Engineer: The target is 50S ribosomal protein L17 from candidate phyla bacteria: MSQRPKAPTFGRIKKRRESMVRNLVLSVILYEKVTTTITKAKAALPMLERLTHRAKTGDLAAKHYLMQRLFNNELLVKKLIKEIAPRYAKKTGGYLRVIKLKPRVGDNAALARIEYV

The starting nanobody, numbered sequentially along the chain, is: QVQLVESGGGLVQPGGSLRLSCAASGFTVSDYHLAWFRQAPGKEREGVSWLIGANGFTTYVDSVKDRFTISRHNANNTVYLQMNMLKPEDTAIYYCAAAGLDSLDFGRDGFAYWGQGTQVTVSS

Predicted structure:
């Protein structure tokens, strides 16, 4: 796809789509299992893996990094550091998975569940 | 109709304890994010404790950590704030707040439902 394939109306939707991926990342940290579209789940997965990996050290530098990436959402940064990341002390990756689900009724969207392993 | 009604405030000496209650009606407390905020005279309303999601993850601002405990009691549909080792700096109106589980903003603007508040005064 070249640089101009999308309709102009989706230019504004691109900013909202980036916000939706960021909101998905926060929701997965909060609920640990979220159903969404396959496209959004695949977009969020690398960020969630990186954030979870960085949270494992639990030090001030990790907190600072996570605060920047998670929009200063200190509550979810605390959850990631204190509750989620300790579960994976012995792993070096693969903290989450994406599972394809049946398409959503009505709009035929390809659905997936993104969840902590 | 969603309602939150706080009670249990009052005057207490430094080092004392109070337990605030927030009776909820029109919704089930386990289906919402729950929080206590406070507003000291001349200051903005600030969050002090949160009980987040159905699994009940709790957290606190540092100034009240280890002194305050948020909890909920599903049978009574009530949220509590146990406040121990109270200091004059804890003097404020305390508000119970609730947000739908789709909310990701845990500051004041992220909570849609509020009680009227209960006054806590800590002085000699």
């Amino acid at each position: 796809m070249s640089q101009r394939p999308k309709a102009p109306t989706f230019g504004r939707i691109k900013k909202r789509r980036e916000s939706m991926v960021r909101n998905l990342v926060l929701s997965v940290i909060l609920y640990e299992k979220v159903t969404t579209t396959i496209t959004k789940a695949k977009a969020a997965l690398p960020m969630l893996e990186r954030l979870t990996h960085r949270a494992k050290t639990g030090d001030l530098a990790a907190k600072h990094y996570l605060m920047q990436r998670l929009f200063n959402n200190e509550l979810l940064v605390k959850k990631l550091i204190k509750e989620i990341a300790p579960r994976y002390a012995k792993k070096t990756g693969g903290y989450l998975r994406v599972i394809k689900l049946k398409p959503r009724v009505g709009d035929n969207a390809a659905l997936a569940r993104i969840e902590y392993v | 109709q969603v309602q939150l009604v706080e009670s249990g405030g009052g005057l207490v000496q430094p080092g004392g304890s109070l337990r605030l209650s927030c009776a909820a009606s029109g919704f089930t407390v386990s289906d919402y994010h729950l929080a206590w905020f406070r507003q000291a005279p001349g200051k903005e309303r600030e969050g002090v404790s949160w009980l987040i999601g159905a699994n009940g993850f709790t957290t606190y601002v540092d100034s009240v950590k280890d002194r305050f405990t948020i909890s909920r009691h599903n049978a009574n549909n009530t949220v509590y704030l146990q406040m121990n080792m109270l200091k004059p700096e804890d003097t404020a109106i305390y508000y119970c707040a609730a947000a739908g589980l789709d909310s990701l903003d845990f500051g004041r603007d992220g909570f849609a439902y509020w009680g009227q508040g209960t006054q806590v005064t800590v002085s000699s």

Analyst: Every structure and binding effect here is computed, not measured.

Engineer: Does changing the binder's Asn55 to Ile and Asp102 to Trp damage binding?

Analyst: It does; predicted binding suffers. Asn55 in CDR2 only grazes the target's Lys79, and Asp102 in CDR3 grazes its Tyr31. With both made hydrophobic, the model cannot place the binder reliably, and neither change can be singled out. The starting design stays the current lead.

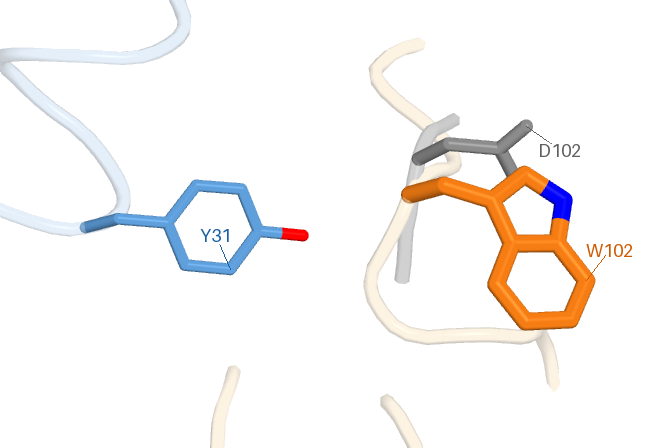
Asp102 to Trp near the target's Tyr31, with the old side chain gray, the new one orange and target residues blue. In every panel, a dashed line is a polar contact in that particular model; some don't hold up in repeat predictions, and the text doesn't count them.

Engineer: What's the verdict on Phe57 to Glu with Phe106 to Ile?

Analyst: Strongly unfavorable, with much weaker predicted binding. Phe57 in CDR2 rests against the target's Leu75 and Lys79, while Phe106 in CDR3 covers Leu75 and Leu76. The variant has no dependable pose, plausibly because this greasy patch loses two aromatic rings at once.

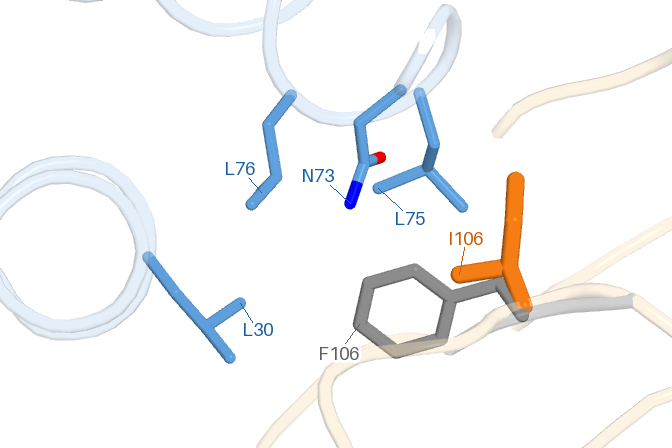
Phe106 to Ile, overlaid on the earlier pose, with the target's Leu30, Asn73, Leu75 and Leu76.

Engineer: How does Leu101 to Ile, in CDR3, affect the bound state?

Analyst: The modelled bound state is essentially unaltered. Both residues hydrogen-bond to the target's Tyr31 through the backbone, which need not depend on the side chain. Isoleucine also leans on Tyr31, without a clear gain, so Leu101 stays.

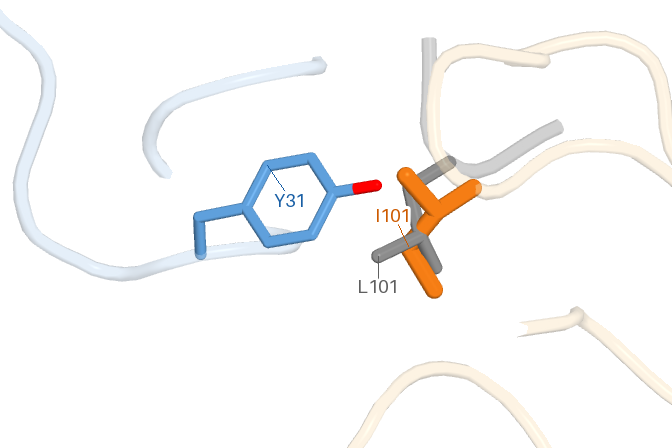
Leu101 to Ile beside the target's Tyr31.

Engineer: How does Phe57 to Ile with Phe106 to Arg compare with the current lead?

Analyst: It is predicted to underperform badly. Both rings on the target's Leu75 are gone again, and no convincing pose emerges. Arginine's charge seems ill suited to a pair of leucines, but the two changes can't be separated.

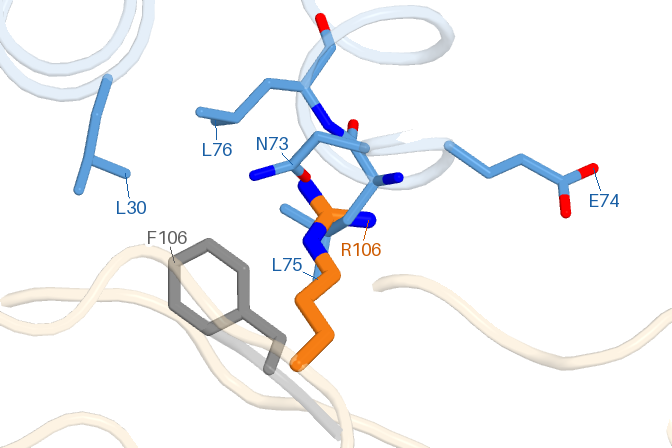
Phe106 to Arg, overlaid on the earlier pose, with target residues including Glu74, Leu75 and Leu76.

Engineer: Is Gly53 to His, in CDR2, a favorable change?

Analyst: It is predicted to be neutral. Glycine only brushes the target's Tyr31, and histidine makes no lasting contact, although the binder's neighboring Ala54 now settles against Tyr31. There seems to be room for a side chain but little use for one, and Gly53 stays.

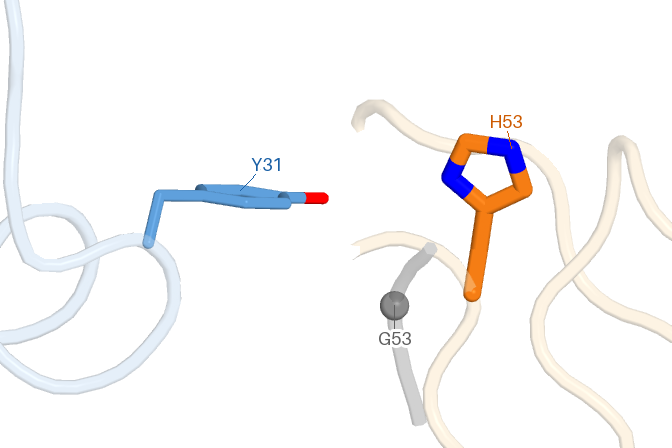
Gly53 to His near the target's Tyr31.

Engineer: Does Phe57 to Val alone damage binding?

Analyst: It does; predicted binding weakens, and the pose becomes uncertain. Valine is hydrophobic but short, and probably cannot span the target's Leu75 and the hydrocarbon stem of Lys79 as the ring does.

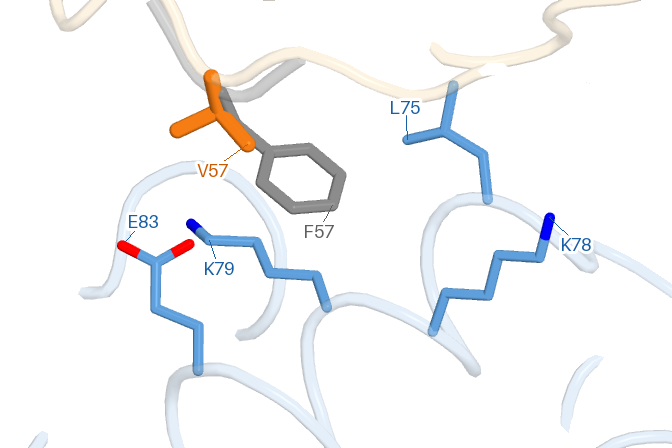
Phe57 to Val, overlaid on the earlier pose, with the target's Leu75, Lys78, Lys79 and Glu83.

Engineer: What's the verdict on Thr59 to Pro with Phe106 to Tyr?

Analyst: Strongly unfavorable in the prediction. Thr59 in CDR2 and Phe106 both touch the target's Leu75, and the variant has no reliable placement. Proline could distort the binder's strand, or tyrosine's hydroxyl could be buried without a partner; either or both may be responsible.

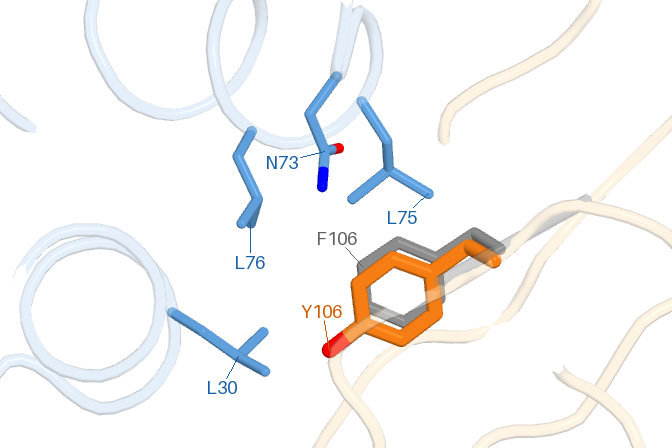
Phe106 to Tyr, overlaid on the earlier pose, with the target's Leu30, Asn73, Leu75 and Leu76.

Engineer: What does Leu104 to Val, in CDR3, do to the bound state?

Analyst: The modelled bound state is destabilized. Leucine lies against Asn23 and Leu26 on a target helix, and its backbone hydrogen-bonds to the target's Asn73. With valine the pose is no longer dependable, which suggests this position needs more reach.

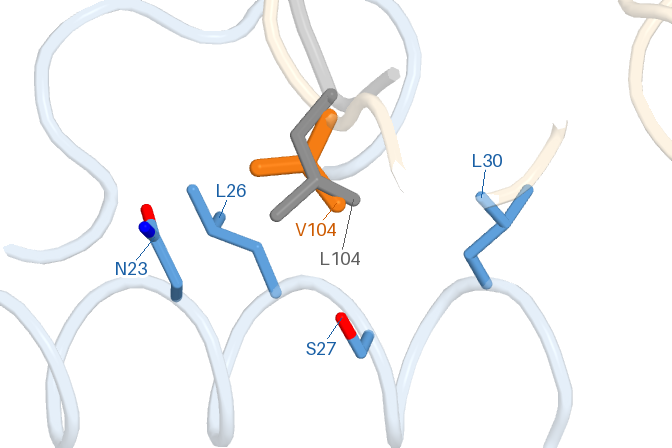
Leu104 to Val beside the target's Asn23, Leu26, Ser27 and Leu30.

Engineer: How does Phe57 to Asn compare with the current lead?

Analyst: It probably underperforms, and the model cannot settle on a pose. A small polar amide is likely a poor substitute for the broad surface that phenylalanine lays over the target's Leu75 and Lys79.

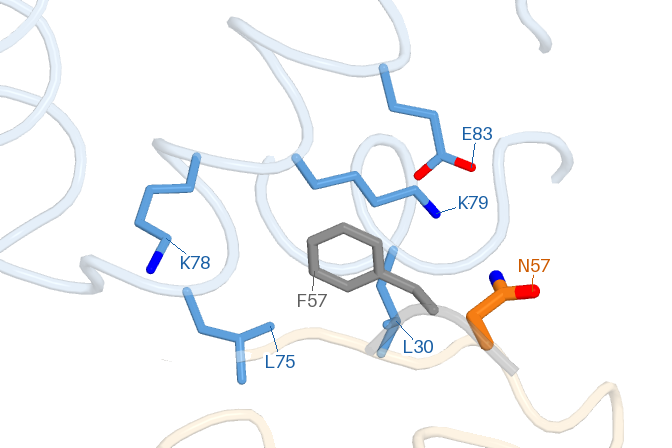
Phe57 to Asn with the target's Leu30, Leu75, Lys78, Lys79 and Glu83.

Engineer: Is Phe57 to Tyr a favorable change?

Analyst: Yes, it is predicted to be favorable. The ring keeps the target's Lys79 and trades Leu75 for Glu83, a charged neighborhood that plausibly suits a hydroxyl. Elsewhere, the binder's Asn55 gains a hydrogen bond to the backbone of the target's Leu30, and its Asp62 forms a salt bridge with the target's Lys82. This variant becomes the current lead.

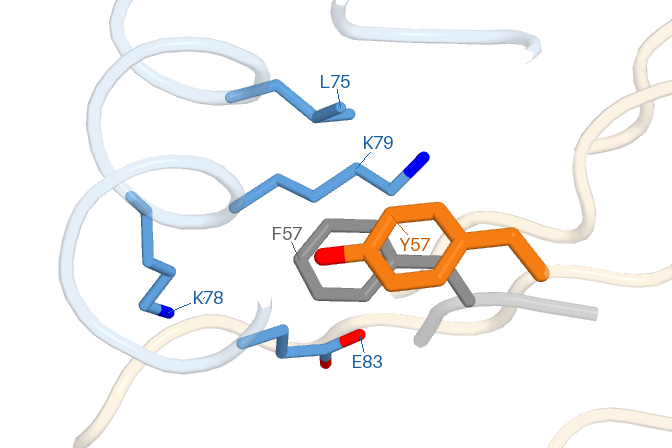
Phe57 to Tyr with the target's Leu75, Lys78, Lys79 and Glu83.

Engineer: Does Trp50 to Leu, in CDR2, damage binding?

Analyst: It does, severely, according to the prediction. Tryptophan presses on the target's Leu75, and leucine leaves no credible pose. The large indole may both cover Leu75 and support the surrounding binder side chains.

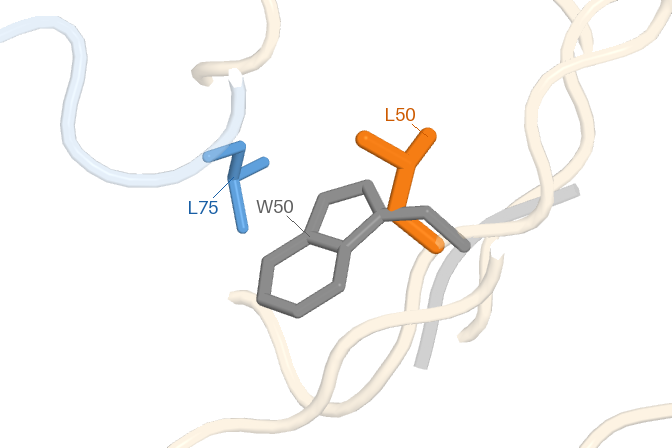
Trp50 to Leu beside the target's Leu75.

Engineer: What's the verdict on Thr58 to Asn, in CDR2?

Analyst: Unfavorable, with weaker predicted binding. Threonine hardly reaches the target's Glu83, and asparagine has no stable contact. The salt bridge from the binder's Asp62 to the target's Lys82 also disappears. The effect may be indirect, since threonine suits a beta strand better than asparagine does.

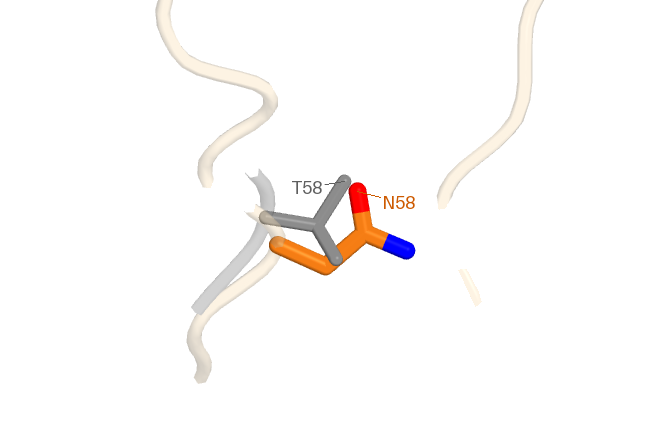
Thr58 to Asn, with no target residue close enough to draw.

Engineer: How does Tyr57 to Ile affect the bound state?

Analyst: It is strongly destabilized in the prediction. Tyrosine lies along the target's Lys79 and Glu83, whereas isoleucine yields no trustworthy pose. Taken with valine and asparagine, this suggests the position needs a long, flat ring more than hydrophobicity alone.

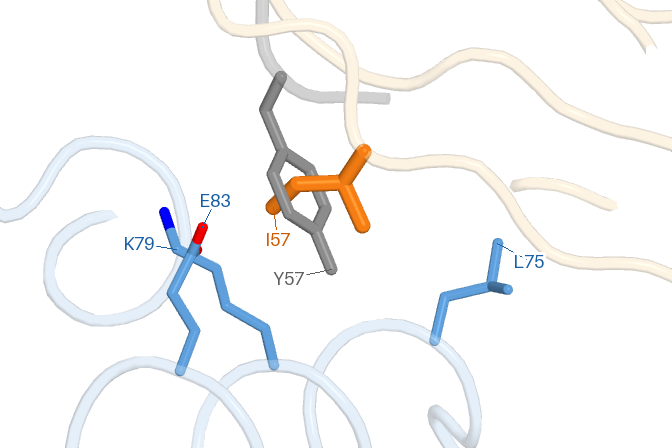
Tyr57 to Ile with the target's Leu75, Lys79 and Glu83.

Engineer: How does Asn55 to Ser compare with the current lead?

Analyst: It probably underperforms. Asparagine now hydrogen-bonds to the backbone of the target's Leu30 and rests against Tyr31, while serine merely skims Leu30. Serine is polar too, but apparently too short to do either job.

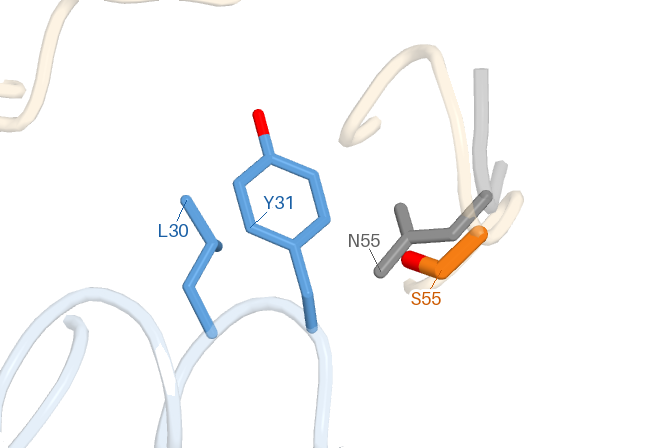
Asn55 to Ser beside the target's Leu30 and Tyr31.

Engineer: Is Ala99 to Val, in CDR3, a favorable change?

Analyst: Yes, predicted binding improves, although neither residue makes steady contact with the target. The binder's Ala54 gains a backbone hydrogen bond to the target's Tyr31, and Tyr57 reaches the target's Leu30, while the Asp62 bridge to Lys82 is lost. Valine may adjust how the loops sit from within the binder. It joins Tyr57 in the current lead.

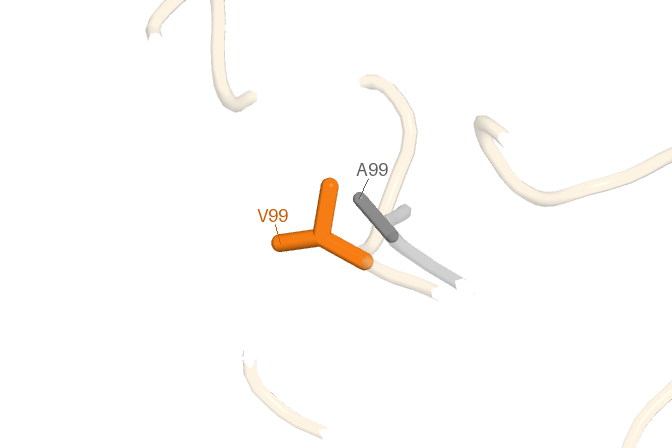
Ala99 to Val, with no target residue close enough to draw.

Engineer: Does Tyr57 to Phe with Asp102 to Ser damage binding?

Analyst: It does; predicted binding falls sharply. Phenylalanine touches the target's Leu75, Lys78, Lys79 and Glu83, but loses tyrosine's contact with Leu30 and its hydrogen bond to Glu83. Ser102 just brushes the target's Tyr31, where aspartate had no steady contact.

The binder's Ala54 and Asn55 lose their hold on Tyr31 and Leu30, and His33 and Leu101 bond to Tyr31 instead. Its Lys65 also comes near the target's like-charged Lys82. This resembles the starting arrangement, so I suspect the missing hydroxyl, though this pair doesn't isolate it.

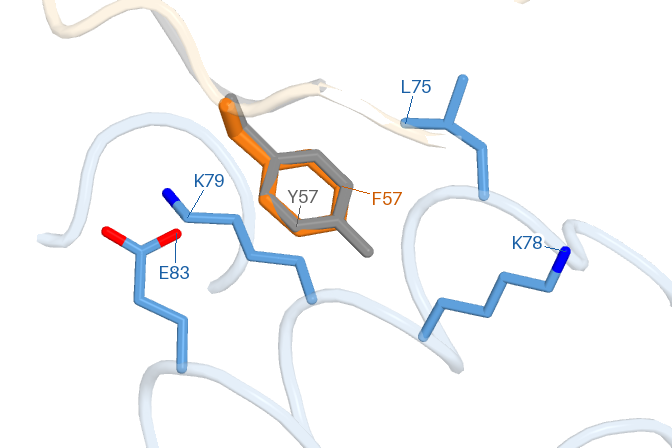
Tyr57 to Phe, with the old binder overlaid on the new pose, beside the target's Leu75, Lys78, Lys79 and Glu83.

Engineer: What's the verdict on Ile52 to Leu with Leu104 to Tyr?

Analyst: Favorable, with stronger predicted binding. Position 52 in CDR2 stays against the target's Leu30. Tyr104 keeps the target's Leu26 and the backbone bond to Asn73, and exchanges Asn23 for Ser27 and Leu76. The binder's Thr59 gains a hydrogen bond to the target's Lys78 and Phe106 meets Asn73, while a salt bridge from Asp62 to Lys78 goes.

A larger ring reaching two target helices would fit valine's poor showing at 104, but neither change is tested alone. Both enter the current lead.

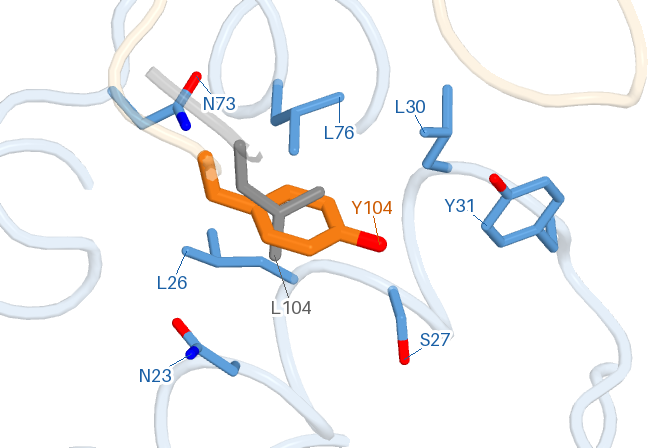
Leu104 to Tyr among target residues including Asn23, Leu26, Ser27, Asn73 and Leu76.

Engineer: How do Asp102 to Ser and Ser103 to Glu, in CDR3, affect the bound state?

Analyst: The modelled bound state is about the same. Asp102 only grazes the target's Asn23, Ser103 has no steady contact, and neither replacement engages the target. Moving the negative charge along this loop seems to matter little, so the current lead stands.

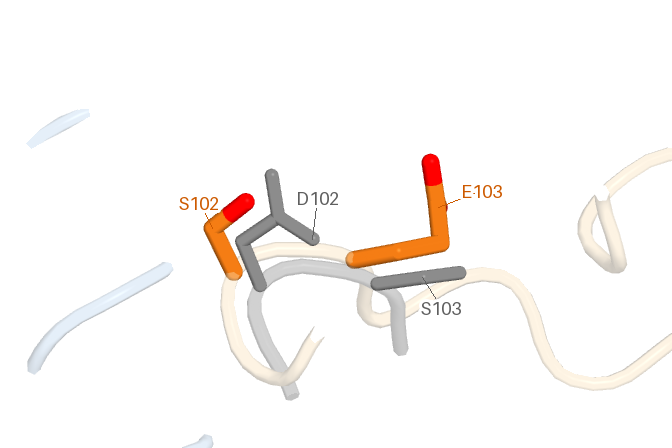
Asp102 to Ser and Ser103 to Glu, with no target residue close enough to draw.

Engineer: Which design comes out best overall?

Analyst: The one carrying Ile52 to Leu, Phe57 to Tyr, Ala99 to Val and Leu104 to Tyr. It has a confidently modelled interface and is predicted to bind far better than the start.

Its sequence is: QVQLVESGGGLVQPGGSLRLSCAASGFTVSDYHLAWFRQAPGKEREGVSWLLGANGYTTYVDSVKDRFTISRHNANNTVYLQMNMLKPEDTAIYYCAAVGLDSYDFGRDGFAYWGQGTQVTVSS

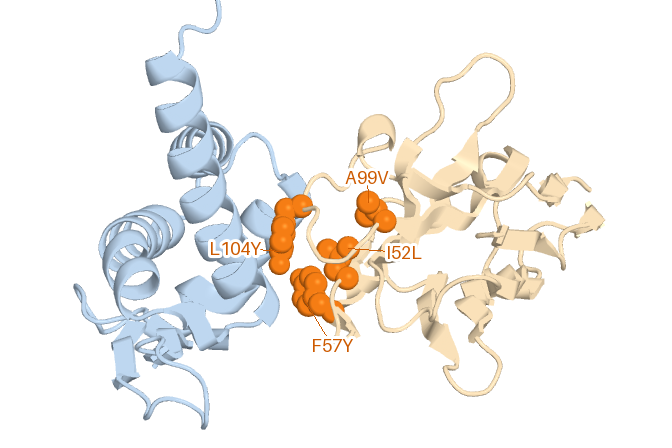
The final complex, with the target pale blue, the binder pale orange and the side chains that differ from the start as orange spheres.

Engineer: What does this target want from a binder?

Analyst: The predictions favor large hydrophobic side chains over its helical leucines. That means the binder's Trp50 on Leu75, Phe106 on Leu75 and Leu76, Leu52 on Leu30, and Tyr104 across Leu26 and Leu76. The case for Phe106, Leu52 and Tyr104 rests on paired changes.

Around that patch, they favor well-placed hydrogen bonds. The binder's Tyr57 lays its ring along the target's Lys79 and bonds to Glu83, Asn55 reaches the backbone of Leu30, and Thr59 bonds to Lys78. The binder's backbone adds bonds from Ala54 to Tyr31, Tyr60 to Lys78 and Tyr104 to Asn73. Val99 and Thr58 seem to help indirectly.

The predictions disfavor smaller side chains at binder positions 50, 55 and 104, and the non-aromatic ones tried at 57. The changes at 53 and 101, and the paired one at 102 and 103, offer little, and the Asp62 salt bridges appear dispensable.